Minibinder replacements against a putative acetyltransferase

The target is a putative acetyltransferase from Actinomycetes.

Target sequence: MSLTVAWVDWLDPRAVEQRAAMDVETTAMYADRQAELSEEGRAAVSAALTIAPTDITHTALVLEGDVVIGHAALRPFGPSLEVKKVFVGYEHRGKGAARFLMNELEGVARAAKAHSLVLQTGHVQVPAMALYESLGYQRIDAFGYYAAIPFGVCYEKTL

Starting binder sequence: SKLKFNQDYSEEDLIYGVKGYNDIKKKNPGISDEELIKKLEKFAPKGAPKEEAREFAKQIVEALQ

Structure prediction before any mutation:
């Protein structure tokens, strides 16, 4: 029906559940690559993918009625905010939930007086590049961690 | 590096590629680029055709060496 946003703590049980659901999908997707790594290599991947709760300034849940159908979060990056952990449950895709979340994140980023929103695109679950471009994001050179991976696709929307 | 690349790769795909590179280099000191690329193909996104997996591996090696 209609979509709404709930702003919650990073450790809110519903947010934890959404990220756990995202992890189930990614665990299955990356199992073969995980098995190819040494234990040290697996630990290095885990460390690189871990987000400290104290790094997160905003956590959003998107709901359809009373059902939580997706998640997104923001963490600081200099004068900007980085979008992280964008997820829409598999059975809820195609309803505009990702677009709704991104618009809601933009609203709070403007209220926080962030210079811009930045992100690195994830490709497996959403045709993300077309979405971000339609929302007014522009491709930029890789930033932060992603700069060590020079072929990553990164986007910025100046606010 | 500004190498052309499949723009659909996720953050996780790239992290596994980079950490796979480091892991292989640590286990195989002095490995040639050709052998490194071959081993790194296993870290390409699941289901990638052989040609794309090799290109993924080549671009990671070129970016990190």
């Amino acid at each position: 029906m209609s979509l709404t946003v709930a702003w919650v703590d990073w450790l809110d049980p519903r947010a934890v559940e959404q990220r756990a659901a995202m992890d189930v999908e990614t665990t299955a997707m990356y199992a073969d690559r995980q098995a190819e790594l040494s234990e040290e290599g697996r630990a290095a991947v885990s460390a690189a993918l871990t987000i400290a709760p104290t790094d997160i300034t905003h956590t959003a849940l998107v709901l359809e009625g009373d059902v939580v159908i997706g998640h997104a979060a923001l963490r600081p990056f200099g004068p900007s905010l980085e979008v992280k952990k964008v997820f829409v449950g598999y059975e809820h895709r195609g309803k505009g939930a990702a677009r709704f979340l991104m618009n809601e994140l933009e609203g709070v980023a403007r209220a926080a007086k962030a210079h811009s929103l930045v992100l690195q695109t994830g490709h497996v679950q959403v045709p993300a590049m077309a979405l971000y471009e339609s929302l007014g994001y522009q491709r930029i050179d890789a930033f932060g961690y992603y700069a060590a991976i020079p072929f990553g696709v990164c986007y910025e929307k100046t606010l | 590096s500004k190498l052309k690349f499949n723009q659909d790769y996720s953050e996780e795909d790239l992290i596994y590629g980079v950490k796979g590179y480091n892991d292989i280099k640590k286990k195989n000191p002095g490995i040639s680029d050709e052998e490194l690329i071959k081993k790194l193909e296993k870290f390409a996104p699941k289901g990638a055709p052989k040609e794309e997996a090799r290109e993924f591996a080549k671009q990671i090696v070129e970016a990190l060496q």

All structures and binding outcomes described here are computed, not measured.

What does V18M/K27S do to the starting binder? The candidate outperforms it in silico and becomes the reference, the design on which replacements are made and judged. In the binder's first helix, Met18 rests against target Ile149 as valine did, while Ser27 gives up lysine's faint contact with target Glu36 and Ser38. These contacts do not explain the gain, and neither replacement can be credited alone.

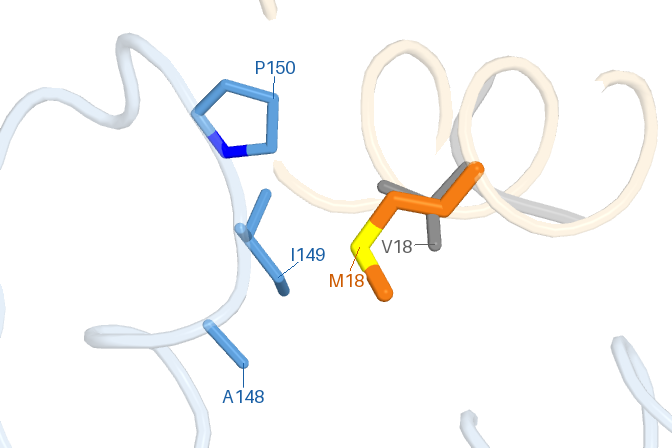
V18M beside target Ala148, Ile149 and Pro150, with the old side chain gray, the new one orange and target residues blue. Throughout, dashed lines are the polar contacts of just the one model drawn; the description keeps to bonds found in a majority of the models.

How does Q7R/F43M fare? It comes out far behind in the prediction. Binder Phe43, in the second helix, lies against target Arg33, Glu36 and Leu37, whereas the binder's loop residue Gln7 only grazes target Met129 and Val153. The candidate cannot be placed reliably on the target, so its contacts are unknown. Losing the aromatic ring, adding a charge or both could be responsible.

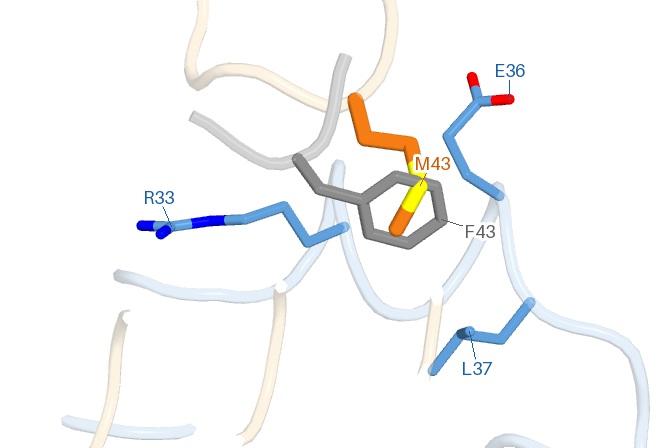
F43M overlaid on the reference pose, near target Arg33, Glu36 and Leu37.

What happens with K19A? This replacement is predicted to be advantageous and is carried into the reference. Lys19, in the binder's first helix, reached target Ala44 and Val45; alanine meets target Leu37 instead. A methyl group probably suits this nonpolar patch better than a long, charged side chain. Binder Lys42 also gains a salt bridge to target Glu36.

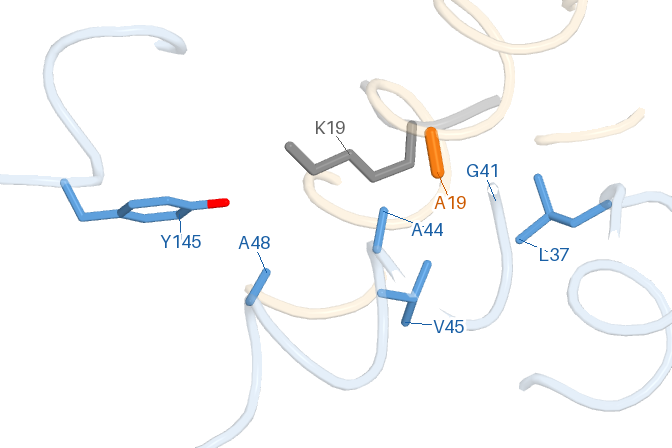
K19A among target Leu37, Gly41, Ala44 and Val45.

Where does F5L/D23A stand? It is far inferior by the score. Binder Asp23, in the first helix, hydrogen-bonds to the backbone and side chain of target Ser38. Alanine can do neither and merely brushes target Leu37, and binder Glu11 also loses its hydrogen bond to target Tyr146. The binder's loop position 5 has no stable target contact before or after, making D23A the likelier cause, though it is not isolated.

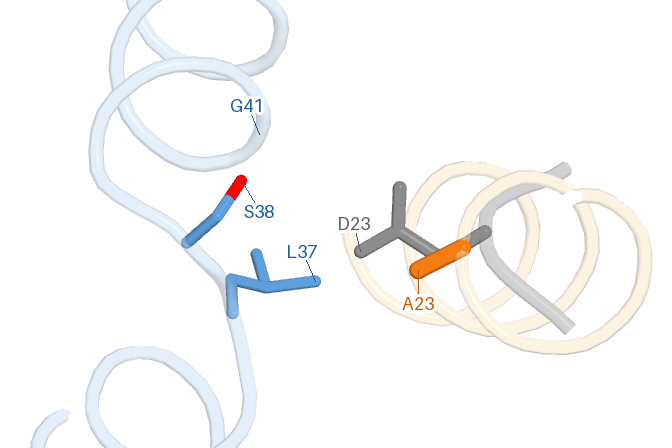
D23A near target Leu37, Ser38 and Gly41.

What is the effect of D13E/I15V? The pair underperforms the reference in silico. In the binder's first helix, Asp13 forms a salt bridge with target Arg33, but the longer Glu13 settles against target Tyr30 instead. Binder Val15 keeps isoleucine's partners, target Val45, Ala48, Leu49 and Tyr145, with less bulk. The missing salt bridge or a looser nonpolar fit could account for the decline.

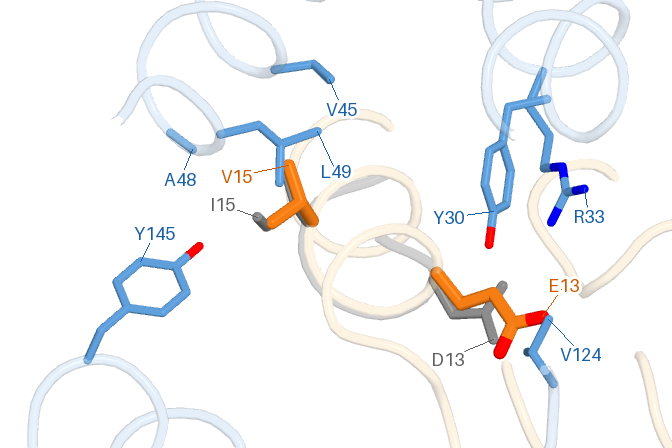
D13E/I15V with target Tyr30, Arg33, Val45, Ala48, Leu49 and Tyr145.

And I15N/Y16W? This combination is predicted to be severely damaging, and no dependable bound arrangement emerges. In the reference, binder Ile15 occupies a nonpolar patch, while its neighbor Tyr16 lies among target Tyr30, Arg33, Gln34, Leu37 and Val45 and hydrogen-bonds to Gln34. A polar amide at the first site and a larger ring at the second may each disrupt the fit.

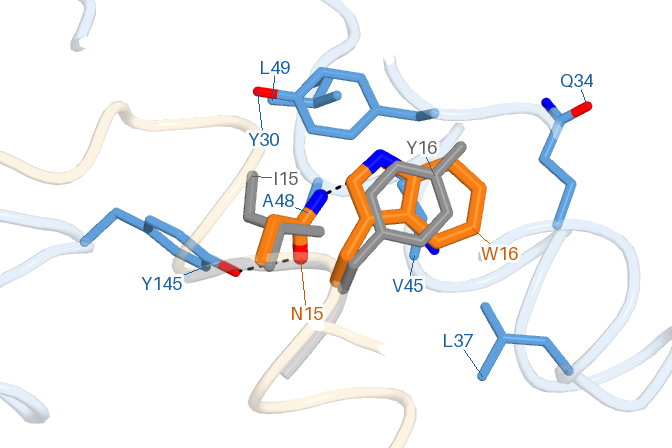
I15N/Y16W with target Tyr30, Gln34, Leu37, Val45, Leu49 and Tyr145.

How does F5L/E11D compare? It comes out behind in the prediction. Binder Glu11, early in the first helix, forms a salt bridge with target Lys84 and a hydrogen bond with Tyr146. Aspartate keeps both, but loses contact with target Leu49 and a backbone hydrogen bond with Gln120. Shorter reach may be the cost, although F5L could contribute even without steady target contact.

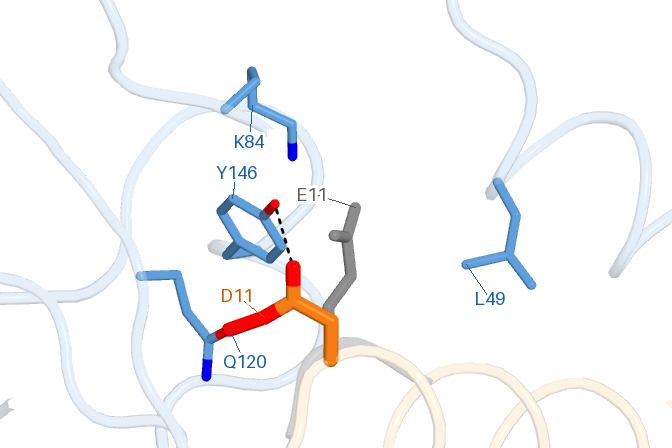
E11D near target Leu49, Lys84, Gln120 and Tyr146.

What comes of K2R/A44L? The pair is predicted to be tolerated, finishing about level, and the reference stays. Both positions lie in binder loops. Position 2 has no lasting target contact with either side chain, and position 44 only skims target Arg33 as alanine or leucine. Such peripheral sites probably contribute little.

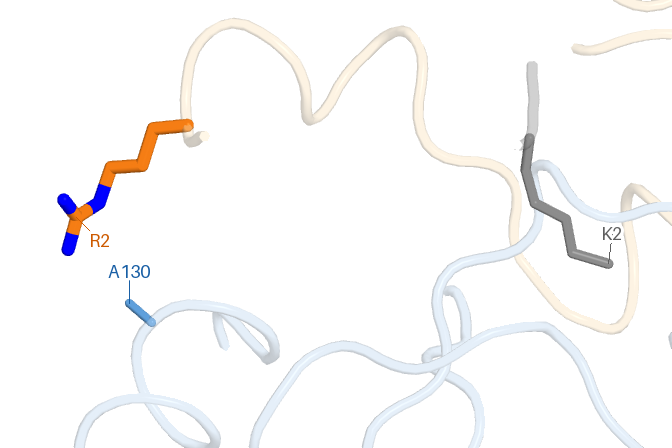
K2R with target Ala130, the reference binder overlaid on the candidate's pose.

What about E12L/D13Y? It underperforms by a wide margin in silico. Binder Leu12 keeps glutamate's contacts with target Tyr30 and Leu49 and adds Thr26. Binder Tyr13 loses aspartate's salt bridge to target Arg33 and meets His123, Val124 and Phe151 as the whole binder shifts. Binder Ser10 also loses its hydrogen bond to target Tyr30. The bulky tyrosine may drive this rearrangement, but the pair leaves that unproven.

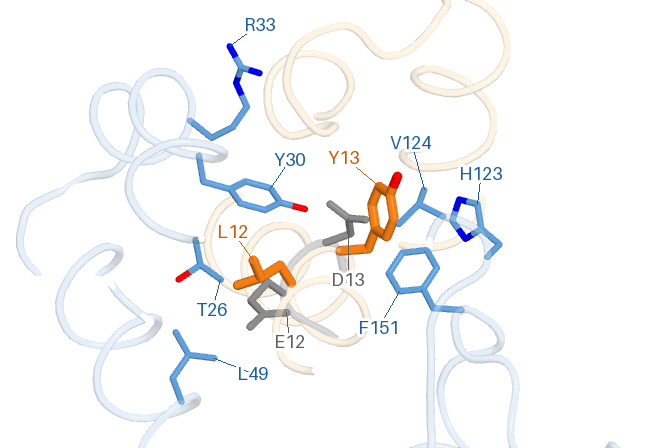
E12L/D13Y with target Thr26, Tyr30, Arg33, His123 and Phe151.

How does F5I/D23I turn out? It is predicted to be very harmful. Binder position 5 still makes no steady target contact. Binder Ile23 touches target Gly41 but cannot supply aspartate's hydrogen bonds to Ser38, and the bond from binder Glu11 to target Tyr146 disappears again. This suggests that position 23 needs a hydrogen-bond acceptor, although both candidates that remove Asp23 also change Phe5.

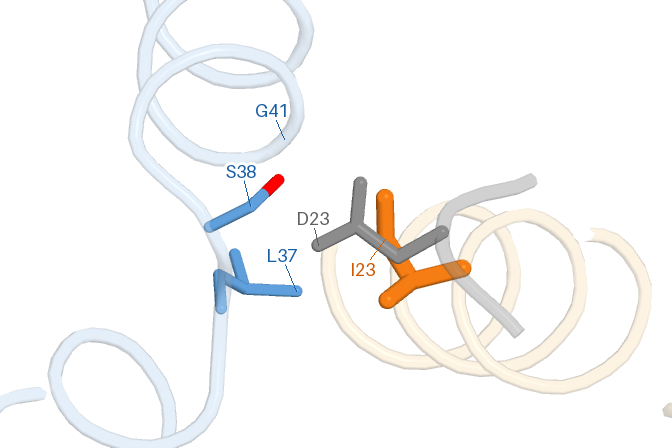
D23I beside target Leu37, Ser38 and Gly41.

What does N6S/E12I bring? The candidate is superior by the score and becomes the reference. Binder Ile12, in the first helix, retains contact with target Tyr30 and Leu49 and adds Thr26, while loop position 6 has no stable target contact either way. A nonpolar side chain plausibly suits these neighbors better than glutamate, though N6S may share the credit. Leucine reached the same residues, hinting that D13Y was the problem in that earlier pair.

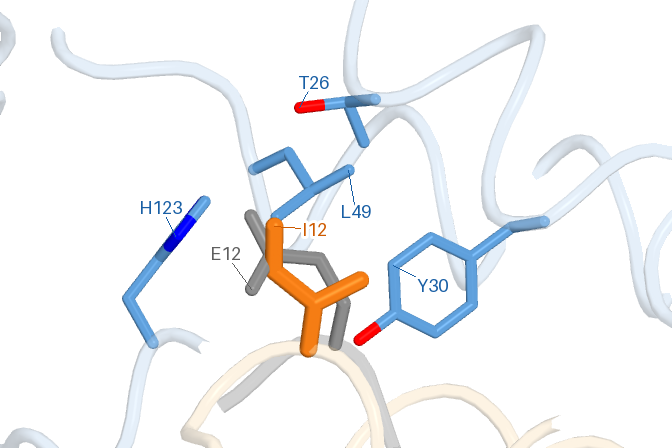
E12I among target Thr26, Tyr30, Leu49 and His123.

Where does Y16K/A63V land? It falls far behind in the prediction, with no trustworthy placement on the target. Lysine lacks the broad ring that binder Tyr16 sets between target Tyr30, Leu37 and Val45, and would bring positive charge near target Arg33. That is a plausible cause, but enlarging binder Ala63, which meets target Ile149 from the third helix, may also matter.

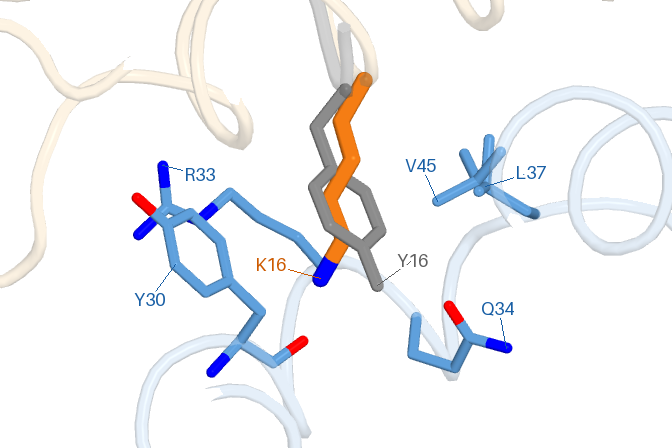
Y16K overlaid on the reference pose, with target Tyr30, Arg33, Gln34, Leu37 and Val45.

What does F43R do? It is inferior to the reference by the score. Binder Phe43 sits snugly against target Arg33, Glu36 and Leu37, whereas arginine makes only glancing contact with them. Neighboring binder Lys42 also loses its salt bridge to target Glu36. Despite that nearby acid, the site appears to prefer an aromatic surface to another positive charge.

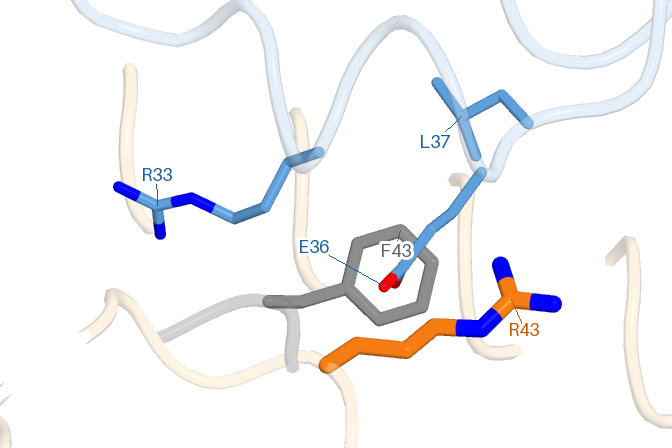
F43R beside target Arg33, Glu36 and Leu37.

How does Y16W fare alone? It is predicted to be highly damaging. Tryptophan touches the same target residues as tyrosine but loses the hydrogen bond to target Gln34. Binder Ser10 also loses its hydrogen bond to target Tyr30, and binder Asp13 its salt bridge to target Arg33. Aromatic character seems insufficient here: tyrosine's size and hydroxyl probably help preserve the surrounding polar network.

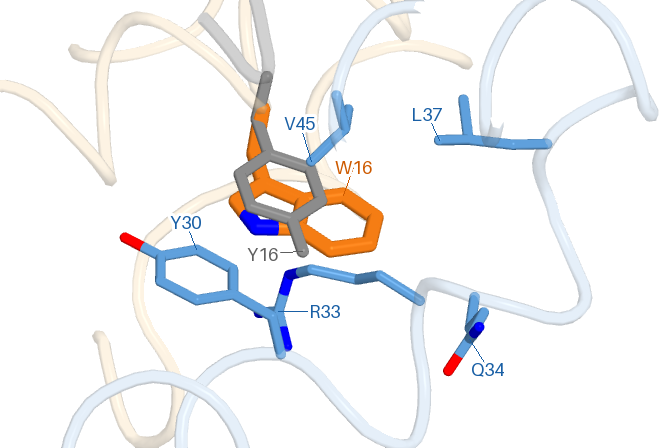
Y16W among target Tyr30, Arg33, Gln34, Leu37 and Val45.

What follows from I12Y/G20A? The candidate comes out about even in the prediction and is not carried forward. Binder Tyr12 keeps isoleucine's contacts and adds target Val124, while position 20, in the same helix, only brushes target Leu37 before and after. Position 12 appears to have room for a ring, without clear benefit.

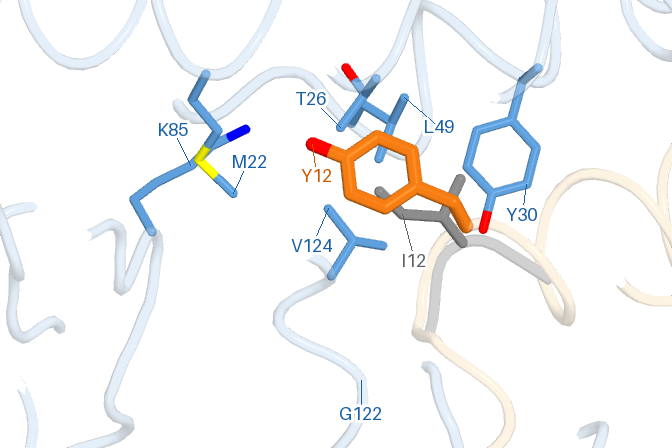
I12Y with target Thr26, Tyr30, Leu49 and Val124.

And L14I/K42A? These replacements are predicted to be harmless but offer no clear gain, so the reference stands. In the first helix, binder Ile14 covers target Ile149 and Phe151 as leucine did. In the second, binder Ala42 still touches target Glu36 without lysine's salt bridge, suggesting that this charge pair is dispensable.

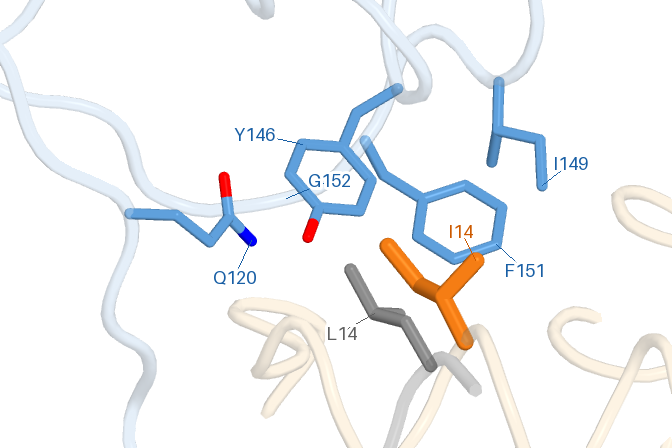
L14I near target Tyr146, Ile149 and Phe151.

What is the result of A19L? It greatly underperforms in silico. Binder Leu19 trades alanine's contact with target Leu37 for target Ala44 and Val45, the residues lysine once reached. Since both a charged and a nonpolar larger side chain trail alanine, small size is probably what counts here.

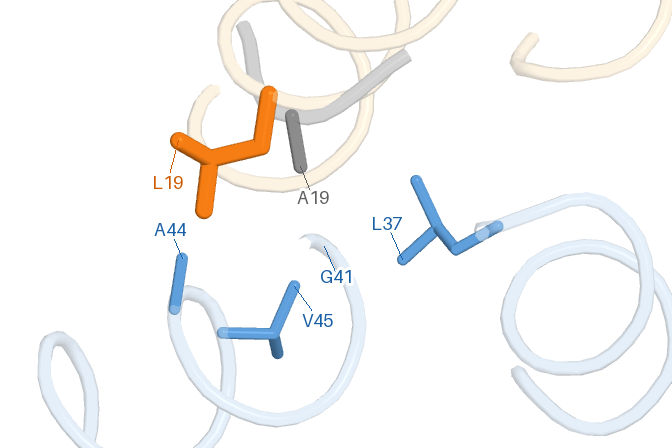
A19L among target Leu37, Gly41, Ala44 and Val45.

Which design leads overall? The reference carrying N6S/E12I/V18M/K19A/K27S comes out far ahead of the start in the prediction, with a confidently modelled interface.

Final binder sequence: SKLKFSQDYSEIDLIYGMAGYNDIKKSNPGISDEELIKKLEKFAPKGAPKEEAREFAKQIVEALQ

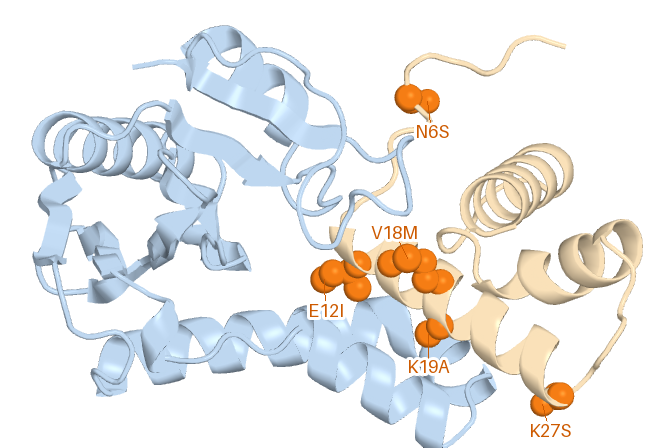
The final complex, with the target pale blue, the binder pale orange and side chains that differ from the start as orange spheres.

What does this target want from a binder? The predictions favor an interface carried by the binder's first helix. Its Tyr16 supplies a ring and a hydrogen bond to target Gln34. Nonpolar binder residues surround it: Ile12 against target Thr26, Tyr30 and Leu49, Ile15 against Val45, Ala48, Leu49 and Tyr145, Leu14 and Met18 against Ile149, and a small Ala19 against Leu37. Acidic binder residues supply polar links, with Glu11 reaching target Lys84 and Tyr146, Asp13 reaching Arg33, and Asp23 reaching Ser38. From the second helix, binder Phe43 covers target Arg33, Glu36 and Leu37.

Single replacements give the clearest predicted warnings: avoid tryptophan at binder position 16, bulky side chains at 19 and arginine at 43. Paired replacements suggest, less directly, keeping the acids at 11, 13 and 23 unchanged and avoiding a smaller or polar side chain at 15.